# An antibody Fv against a helical face of an Entomomonas dehydrogenase

This site on an Entomomonas dehydrogenase mixes acidic and amide side chains with leucines and aromatic rings, largely along helices. A binder has to cover the greasy parts without burying the polar groups between them unpartnered.

Target sequence: MSQSITTTLEQLAHVRQILVALTETEQVSADEHALFIERFDELMQLLQDNAEDSQYLGQEIISQIFFRYPQVAHLIPRELLWFFGGDCLHFMPDEEIDLFQQLEDLQYQAESNGESFNWLQAKQQLLQKKP

Starting Fv: VH: EVQLQQSGAELVKPGASVKLSCTASGFISDKQIIHWVKQRPEQGLEWIGRILFALGETKYDPKFQGKATITADTSSNTAYLQLSSLTSEDTAVYYCARGTSFLYWGQGTTLTVSS VL: DIVLTQSQKFMSTSVGDRVSVTCKASQNVKNKLAWYQQKPGQSPKALIYSATSRQSGVPDRFTGSGSGTDFTLTISNVQSEDLAEYFCQQNYSFPYTFGGGTKLEIK

Backbone model:
Amino acid sequence: MSQSITTTLEQLAHVRQILVALTETEQVSADEHALFIERFDELMQLLQDNAEDSQYLGQEIISQIFFRYPQVAHLIPRELLWFFGGDCLHFMPDEEIDLFQQLEDLQYQAESNGESFNWLQAKQQLLQKKP
Amino acid sequence: EVQLQQSGAELVKPGASVKLSCTASGFISDKQIIHWVKQRPEQGLEWIGRILFALGETKYDPKFQGKATITADTSSNTAYLQLSSLTSEDTAVYYCARGTSFLYWGQGTTLTVSS
Amino acid sequence: DIVLTQSQKFMSTSVGDRVSVTCKASQNVKNKLAWYQQKPGQSPKALIYSATSRQSGVPDRFTGSGSGTDFTLTISNVQSEDLAEYFCQQNYSFPYTFGGGTKLEIK
Repeated sequence: MSQSITTTLEQLAHVRQILVALTETEQVSADEHALFIERFDELMQLLQDNAEDSQYLGQEIISQIFFRYPQVAHLIPRELLWFFGGDCLHFMPDEEIDLFQQLEDLQYQAESNGESFNWLQAKQQLLQKKP
Repeated sequence: EVQLQQSGAELVKPGASVKLSCTASGFISDKQIIHWVKQRPEQGLEWIGRILFALGETKYDPKFQGKATITADTSSNTAYLQLSSLTSEDTAVYYCARGTSFLYWGQGTTLTVSS
Repeated sequence: DIVLTQSQKFMSTSVGDRVSVTCKASQNVKNKLAWYQQKPGQSPKALIYSATSRQSGVPDRFTGSGSGTDFTLTISNVQSEDLAEYFCQQNYSFPYTFGGGTKLEIK
């Protein structure tokens, strides 16, 4: 019960653009950054191939953005953290984990009943927060 | 279909400990959250706490700190509720439930604490 | 802790009637309020989430309304199988808490 592979690849492509933009700064080692982008491209290829290893590599790579590139960590779509799970969940507060779990459970129940499920609409309904 | 199967009824003596189980089947992920809820006729439903399977991370109602310990075994998709230093106040039906919307509930486990 | 008060512990009604079960929160919980039905001898069943949204498979005669601190579960065209206890529950902040319940009797 996760977002589509196509949607995930679109979100990864967006993150990749952000990482490439960092290449123009003096804040990163060019060699280390290039190697990280190569691993990022490997992840996208594995995901396109629906390889089992894509989940674990994604957990590692997305988590490493928080350690290596904290200045852009807030730009990572939250759906990527949820999609890959595992150690990515360390970067999600309890209320956010609860939000995504509710969405998946609602989707599963609706689809089990033969009903369509509007993910965006359900997410908007659940996104009310404390002032 | 998600199903939560709980362990059978327990009759235990005051002062002992007990460990109740809740096994999930059907759609399962390492991201699942299992809650534990206590029900007594006079006290209604009380949330005990929850565990996030992927991280083994727990949250508890302060009233149950020191009384309840929630654990999980991800390889068997099973959550556990351990209750220590049992008293008559622990006599209740204990439910597990999945997810924050509590869409899926176990059948309940009756715990009776009697001397 | 956020206290949820269901002021009526017991209600009696007839098939075909309309009944409203109320729940008042001690603090603003926005729309993070759910309703559950528990029939005798059974586990609770989810009816409403986010104050107003019906769970899949729940008949449309069950309607949730309210926000903030005052919430209502309305059952229109009451059926004999609606004999149950109804609980509100907030998932706005830990610890999650439940209302004391309202037992609905059907004549």

Numbering is sequential along each chain. Binder residues carry VH or VL, and unmarked residues belong to the target. Every structure and binding effect here is computed, with nothing measured. Each variant is built on and compared with the reference, the best design so far.

## The VH loops across the helical face

The first variant is VH L55W + R98E + Y104W. VH Leu55 rests on Leu89 and His90, VH Arg98 forms a salt bridge with Asp105, and VH Tyr104 lies against that same aspartate. It ranks far lower, and no binding mode can be assigned with confidence. Putting a carboxylate beside Asp105 is the obvious suspect, although either tryptophan could contribute.

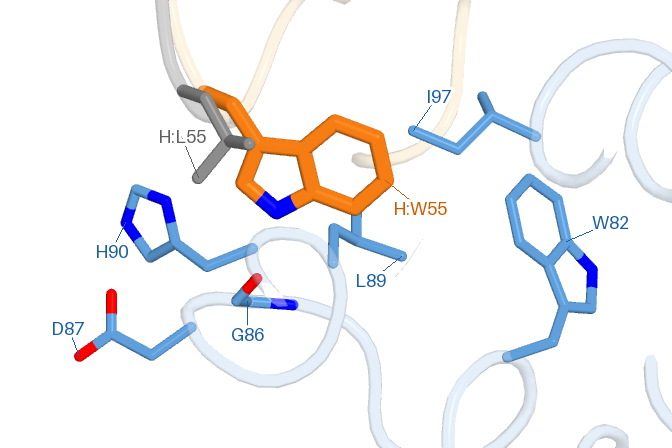
VH L55W overlaid on the earlier pose near Trp82, Leu89 and His90, with the old side chain gray, the new one orange and target residues blue. In every panel, a dashed line is a polar contact in that particular model; a bond that most other predictions lack is treated as absent in the text.

In VH L52E + T100N + S101K, the outgoing leucine touches Leu89 and Ile97, the threonine hydrogen-bonds to Asp98, and the serine grazes Gln102 and Asp105. Predicted binding is much worse, again without a reliable pose. Glutamate probably suits the nonpolar Leu89 and Ile97 poorly, but the CDR-H3 swaps cannot be cleared.

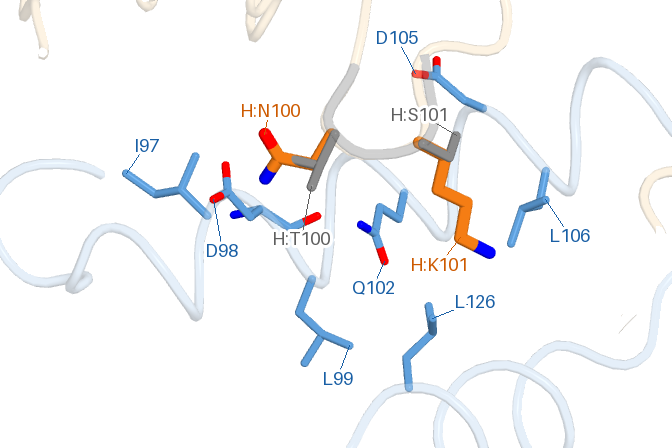
VH T100N + S101K overlaid on the earlier pose near Asp98, Gln102 and Asp105.

VH K31D + L55I alters the leucine on Leu89 and His90 together with a busy lysine. VH Lys31 lies along Trp82, Gly85 and Leu89, hydrogen-bonds to the Trp82 backbone and pairs with Glu104. This variant also ranks far lower, its placement uncertain. Aspartate lacks lysine's reach and would repel Glu104, which likely matters more than the change in branching at VH 55.

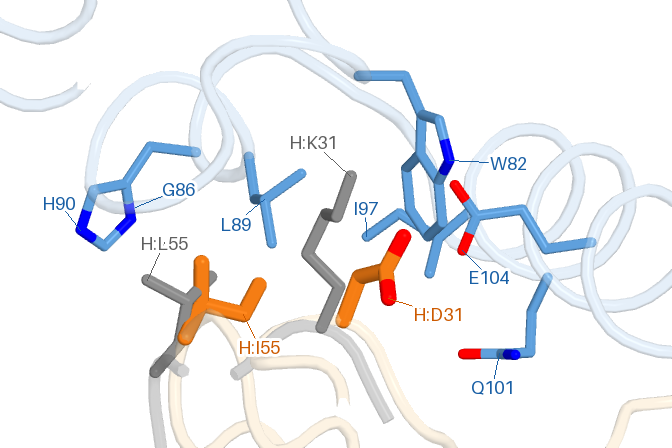
VH K31D + L55I overlaid on the earlier pose near Trp82, Leu89, His90 and Glu104.

## CDR-H1 and the base of CDR-H3

VH I28Y replaces an isoleucine that has no consistent contact with the target. The variant ranks higher and becomes the reference. The tyrosine only brushes Met1, too little to explain the gain.

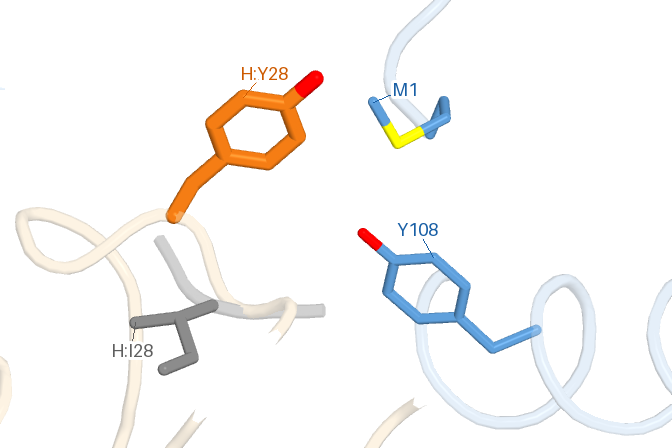
VH I28Y with Met1 and Tyr108.

Next comes VH I33L, where the isoleucine sits against Gln101 and hydrogen-bonds to it through the backbone. It is predicted to bind worse. Leucine spreads over Ile97, Asp98 and Gln101, but the backbone bond disappears, as does a salt bridge that VH Arg50 makes with Asp98 in this reference. The wider nonpolar contact may not repay those polar losses.

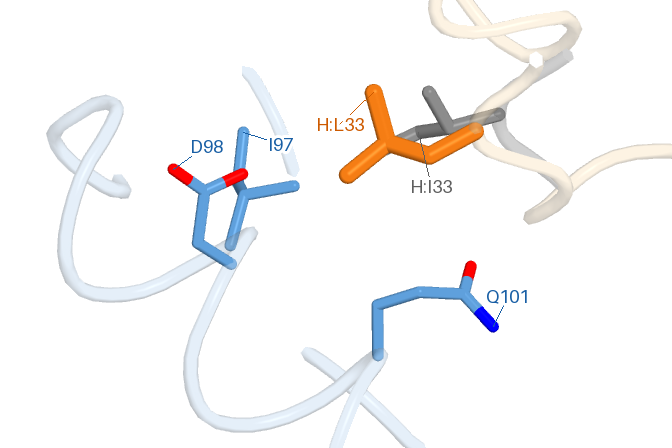
VH I33L with Ile97, Asp98 and Gln101.

VH G99S adds a side chain where glycine just skims Gln101 and Asp105. The result ranks lower, even though serine contacts Gln101 and hydrogen-bonds to Asp105. Perhaps the loop needs glycine's backbone freedom or its close approach to the helix.

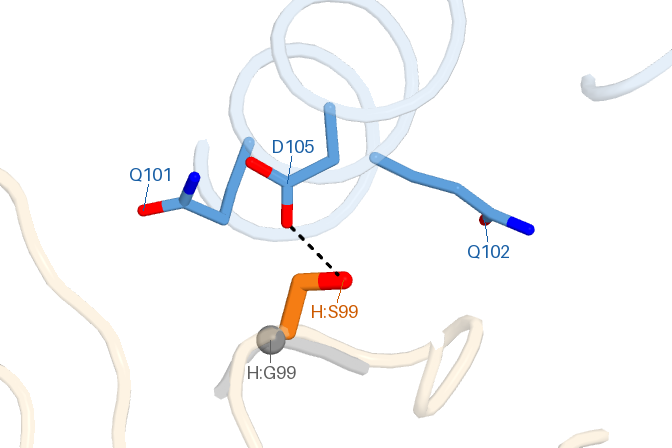
VH G99S with Gln101, Gln102 and Asp105.

## The central helix and the VL flank

VH L52Y + S101F + VL Y49N spans both chains. VH Leu52 covers Leu89 and Ile97, VH Ser101 sits lightly by Gln102 and Asp105, and VL Tyr49, a framework residue, lies on Leu106 and Leu126. The variant ranks far lower and yields no dependable pose. Uncovering the two leucines under VL Tyr49 is a plausible cost, as is crowding from the new rings.

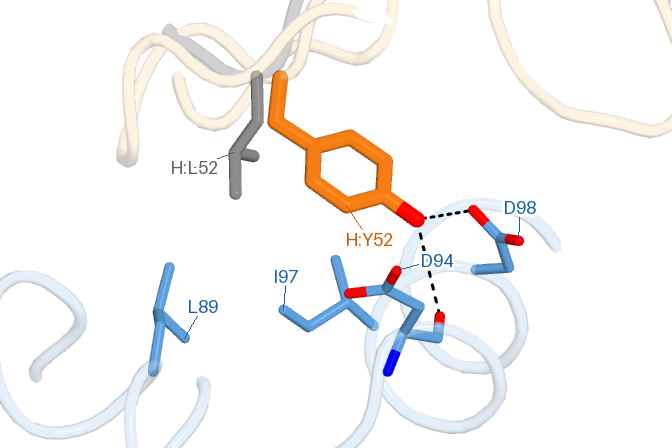
VH L52Y with Leu89, Asp94, Ile97 and Asp98.

With VH I33D + G99I + VL Y96I, the swaps fall on the isoleucine against Gln101, the glycine beside it, and a tyrosine that hydrogen-bonds to Asp98. Binding is predicted to be much worse, and the arrangement is unresolved. Any of them could be responsible: the variant brings an acid near Asp98, bulk at the glycine and the loss of a hydroxyl donor.

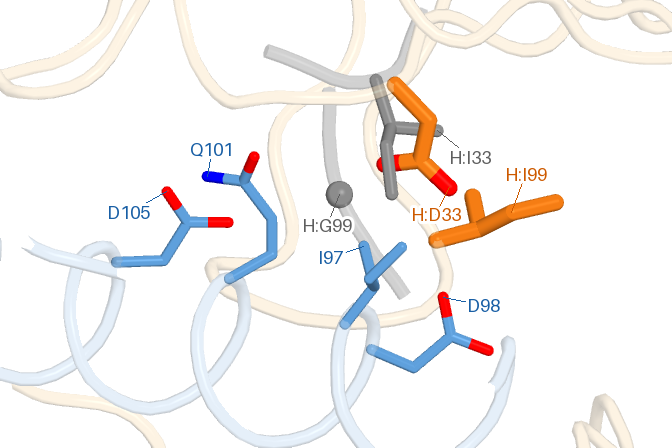
VH I33D + G99I overlaid on the earlier pose near Asp98, Gln101 and Asp105.

VH I33L + Y104W combines two swaps already seen. VH Ile33 is still on Gln101, while VH Tyr104 now makes only glancing contact with Asp105, Tyr108 and Gln109. The pair ranks higher, and both swaps enter the reference. Tryptophan settles against Asp105 and Tyr108, leucine keeps to Gln101, and VH Thr100 gains contact with Gln102 while losing a hydrogen bond to Asp98.

Since VH I33L alone ranks lower on the same background, the tryptophan makes the difference, probably because its larger ring reaches surface that tyrosine hardly covers. Its presence in the first variant shows how companions can mask a useful swap.

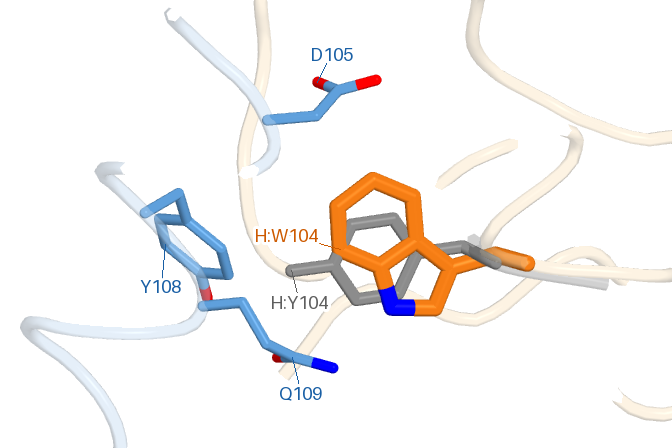
VH Y104W with Asp105, Tyr108 and Gln109.

VL Y49K + Y96N removes two tyrosines, the first resting on Leu106 and the second now only just reaching Asp98. It ranks far lower. The lysine hydrogen-bonds to Gln102, the asparagine finds no lasting partner, and the Fv shifts: VH Val2 leaves Tyr108, VH Leu33 leaves Gln101, and VH Arg50 trades Asp98 for Asp94. The tyrosines may help hold the Fv in register, though this pair cannot say which matters.

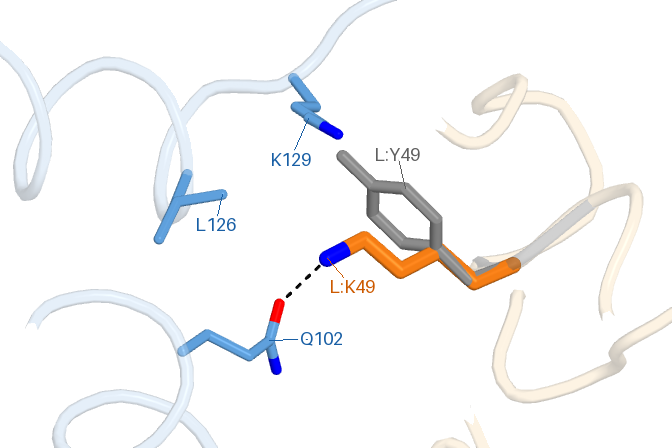
VL Y49K near Gln102, Leu126 and Lys129, with the old binder overlaid on the new pose.

VH L33F enlarges the leucine lying on Gln101, and the variant is predicted to bind worse. Phenylalanine reaches Ile97 as well and makes a backbone hydrogen bond to Gln101, and VH Lys31, Arg50 and Leu52 pick up contacts. However, VH Thr100 loses its hold on Gln102 and the Asp98 backbone. The ring may unsettle neighbouring CDR-H3.

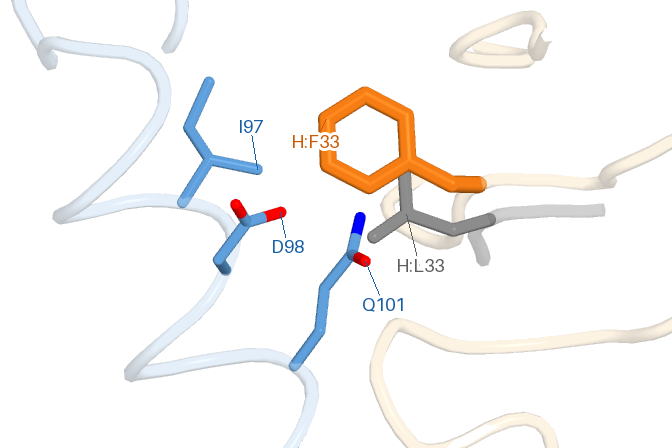
VH L33F with Ile97, Asp98 and Gln101.

## The Trp82 patch and the surrounding rim

In VH Y28I + Q32M + L52F, the tyrosine being reverted has no persistent contact, the glutamine grazes Gln101, and the leucine touches only Ile97. This variant ranks higher and takes over as the reference with all three swaps. Little changes at the interface for VH 28 or 32, whereas VH Phe52 spans Trp82, Leu89 and Ile97. Fuller cover of that hydrophobic patch is the likeliest explanation, although no variant tests the phenylalanine alone.

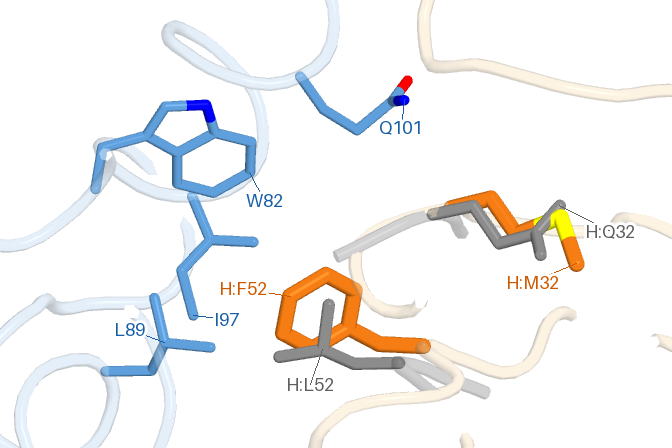
VH L52F + Q32M with Trp82, Leu89, Ile97 and Gln101.

VH G99F + W104R changes both ends of CDR-H3: the glycine near Gln101 and Asp105, and the tryptophan now covering Asp105, Tyr108 and Gln109. Its rank is far lower. Phenylalanine presses on Asp98, Gln101 and Gln102, while arginine forms no stable contact despite the nearby acid. The pose moves, breaking the salt bridge from VH Lys59 to Asp94 and the bond from VH Thr100 to the Asp98 backbone. Added bulk and the missing indole probably both count.

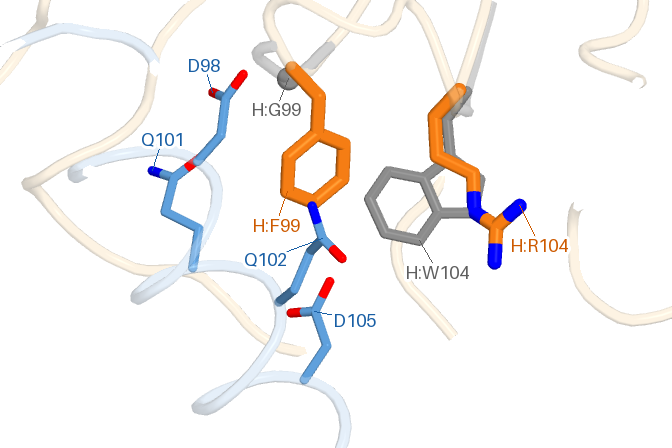
VH G99F + W104R near Asp98, Gln101, Gln102 and Asp105, with the old binder overlaid on the new pose.

VH L33S + F52Q + VL Y49M replaces the residues covering Gln101, the Trp82 patch, and Leu106 with Leu126, respectively. Predicted binding is much worse. Serine scarcely reaches Gln101, glutamine keeps only Ile97, and methionine only Leu106. VH Thr100 also loses its bonds to Asp98 and Gln101. New contacts elsewhere, including a salt bridge from VH Arg98 to Asp105, apparently cannot offset the thinner packing.

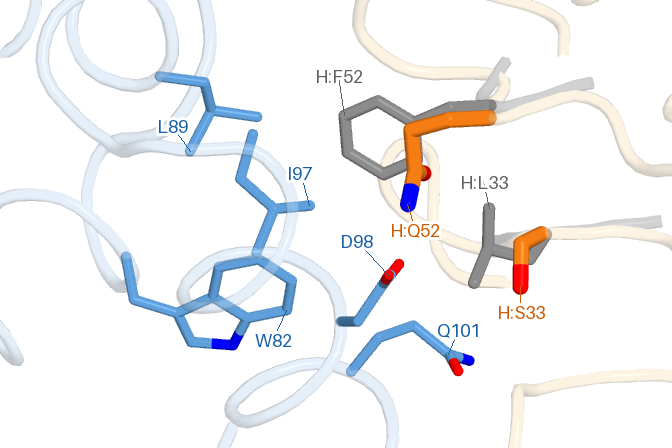
VH F52Q + L33S with Trp82, Leu89, Ile97 and Gln101.

VL Y49K now appears alone, replacing the ring on Leu106 and Leu126. It ranks far lower. As before, lysine hydrogen-bonds to Gln102 and the Fv shifts, taking VH Val2 off Tyr108, VH Leu33 off Gln101 and VH Arg50 off Asp98. This swap is thus enough to disturb the whole interface, suggesting that the tyrosine on the leucines helps set the orientation.

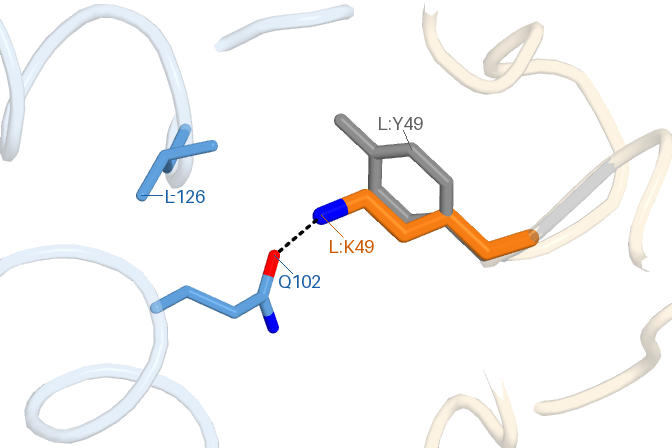
VL Y49K near Gln102 and Leu126, with the old binder overlaid on the new pose.

VH F27Y + S29T modifies a phenylalanine touching Met1, Glu104 and Tyr108, and a serine that skims Glu104. The variant ranks about level with the reference, which stays in place. Tyrosine retains only Tyr108, threonine remains marginal, and VL Tyr96 gains a hydrogen bond to Asp98. This edge seems to tolerate conservative changes.

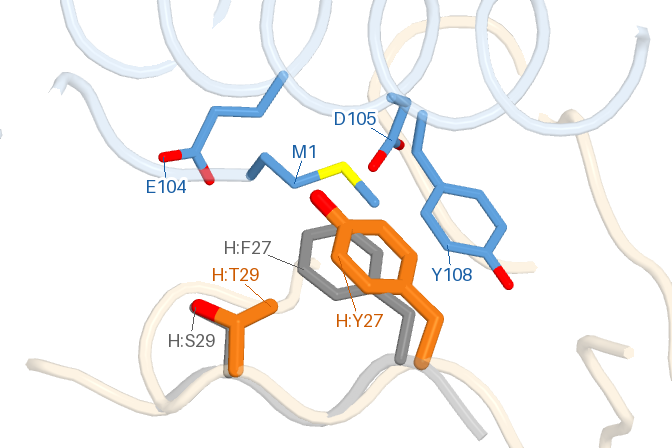
VH F27Y + S29T with Met1, Glu104 and Tyr108.

## What the site asks of a binder

The best design is the reference produced by VH Y28I + Q32M + L52F. It differs from the start by VH Q32M + I33L + L52F + Y104W, ranks far higher, and has a confidently modelled interface.

Final Fv: VH: EVQLQQSGAELVKPGASVKLSCTASGFISDKMLIHWVKQRPEQGLEWIGRIFFALGETKYDPKFQGKATITADTSSNTAYLQLSSLTSEDTAVYYCARGTSFLWWGQGTTLTVSS VL: DIVLTQSQKFMSTSVGDRVSVTCKASQNVKNKLAWYQQKPGQSPKALIYSATSRQSGVPDRFTGSGSGTDFTLTISNVQSEDLAEYFCQQNYSFPYTFGGGTKLEIK

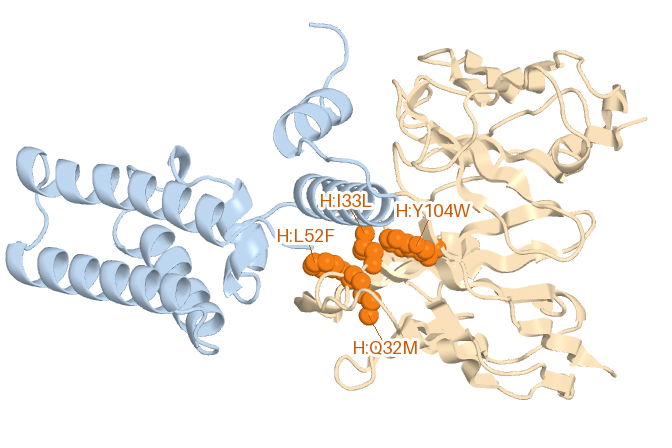
The whole final complex, with the target pale blue, the binder pale orange and side chains that differ from the start as orange spheres.

The predictions favor three aromatic anchors: phenylalanine at VH 52 over Trp82, Leu89 and Ile97; tryptophan at VH 104 along Asp105, Tyr108 and Gln109; and tyrosine at VL 49 on Leu106 and Leu126. The last two have the most direct support. Between them, the models prefer glycine at VH 99 and a mid-sized aliphatic residue at VH 33 against Gln101.

The favored design also keeps VH Thr100 hydrogen-bonded to the central helix, VH Lys31 on Trp82 and VH Leu55 on Leu89 and His90. VH Arg50 and Lys59 pair with Asp98 and Asp94, and VL Ser56 bonds to Asn113 and Glu115.

The predictions disfavor lysine at VL 49, phenylalanine at VH 33 and even a small side chain at VH 99. New acids facing this acidic surface also look risky, though they appear only alongside other swaps. An added contact tends not to pay when it displaces the ones around it.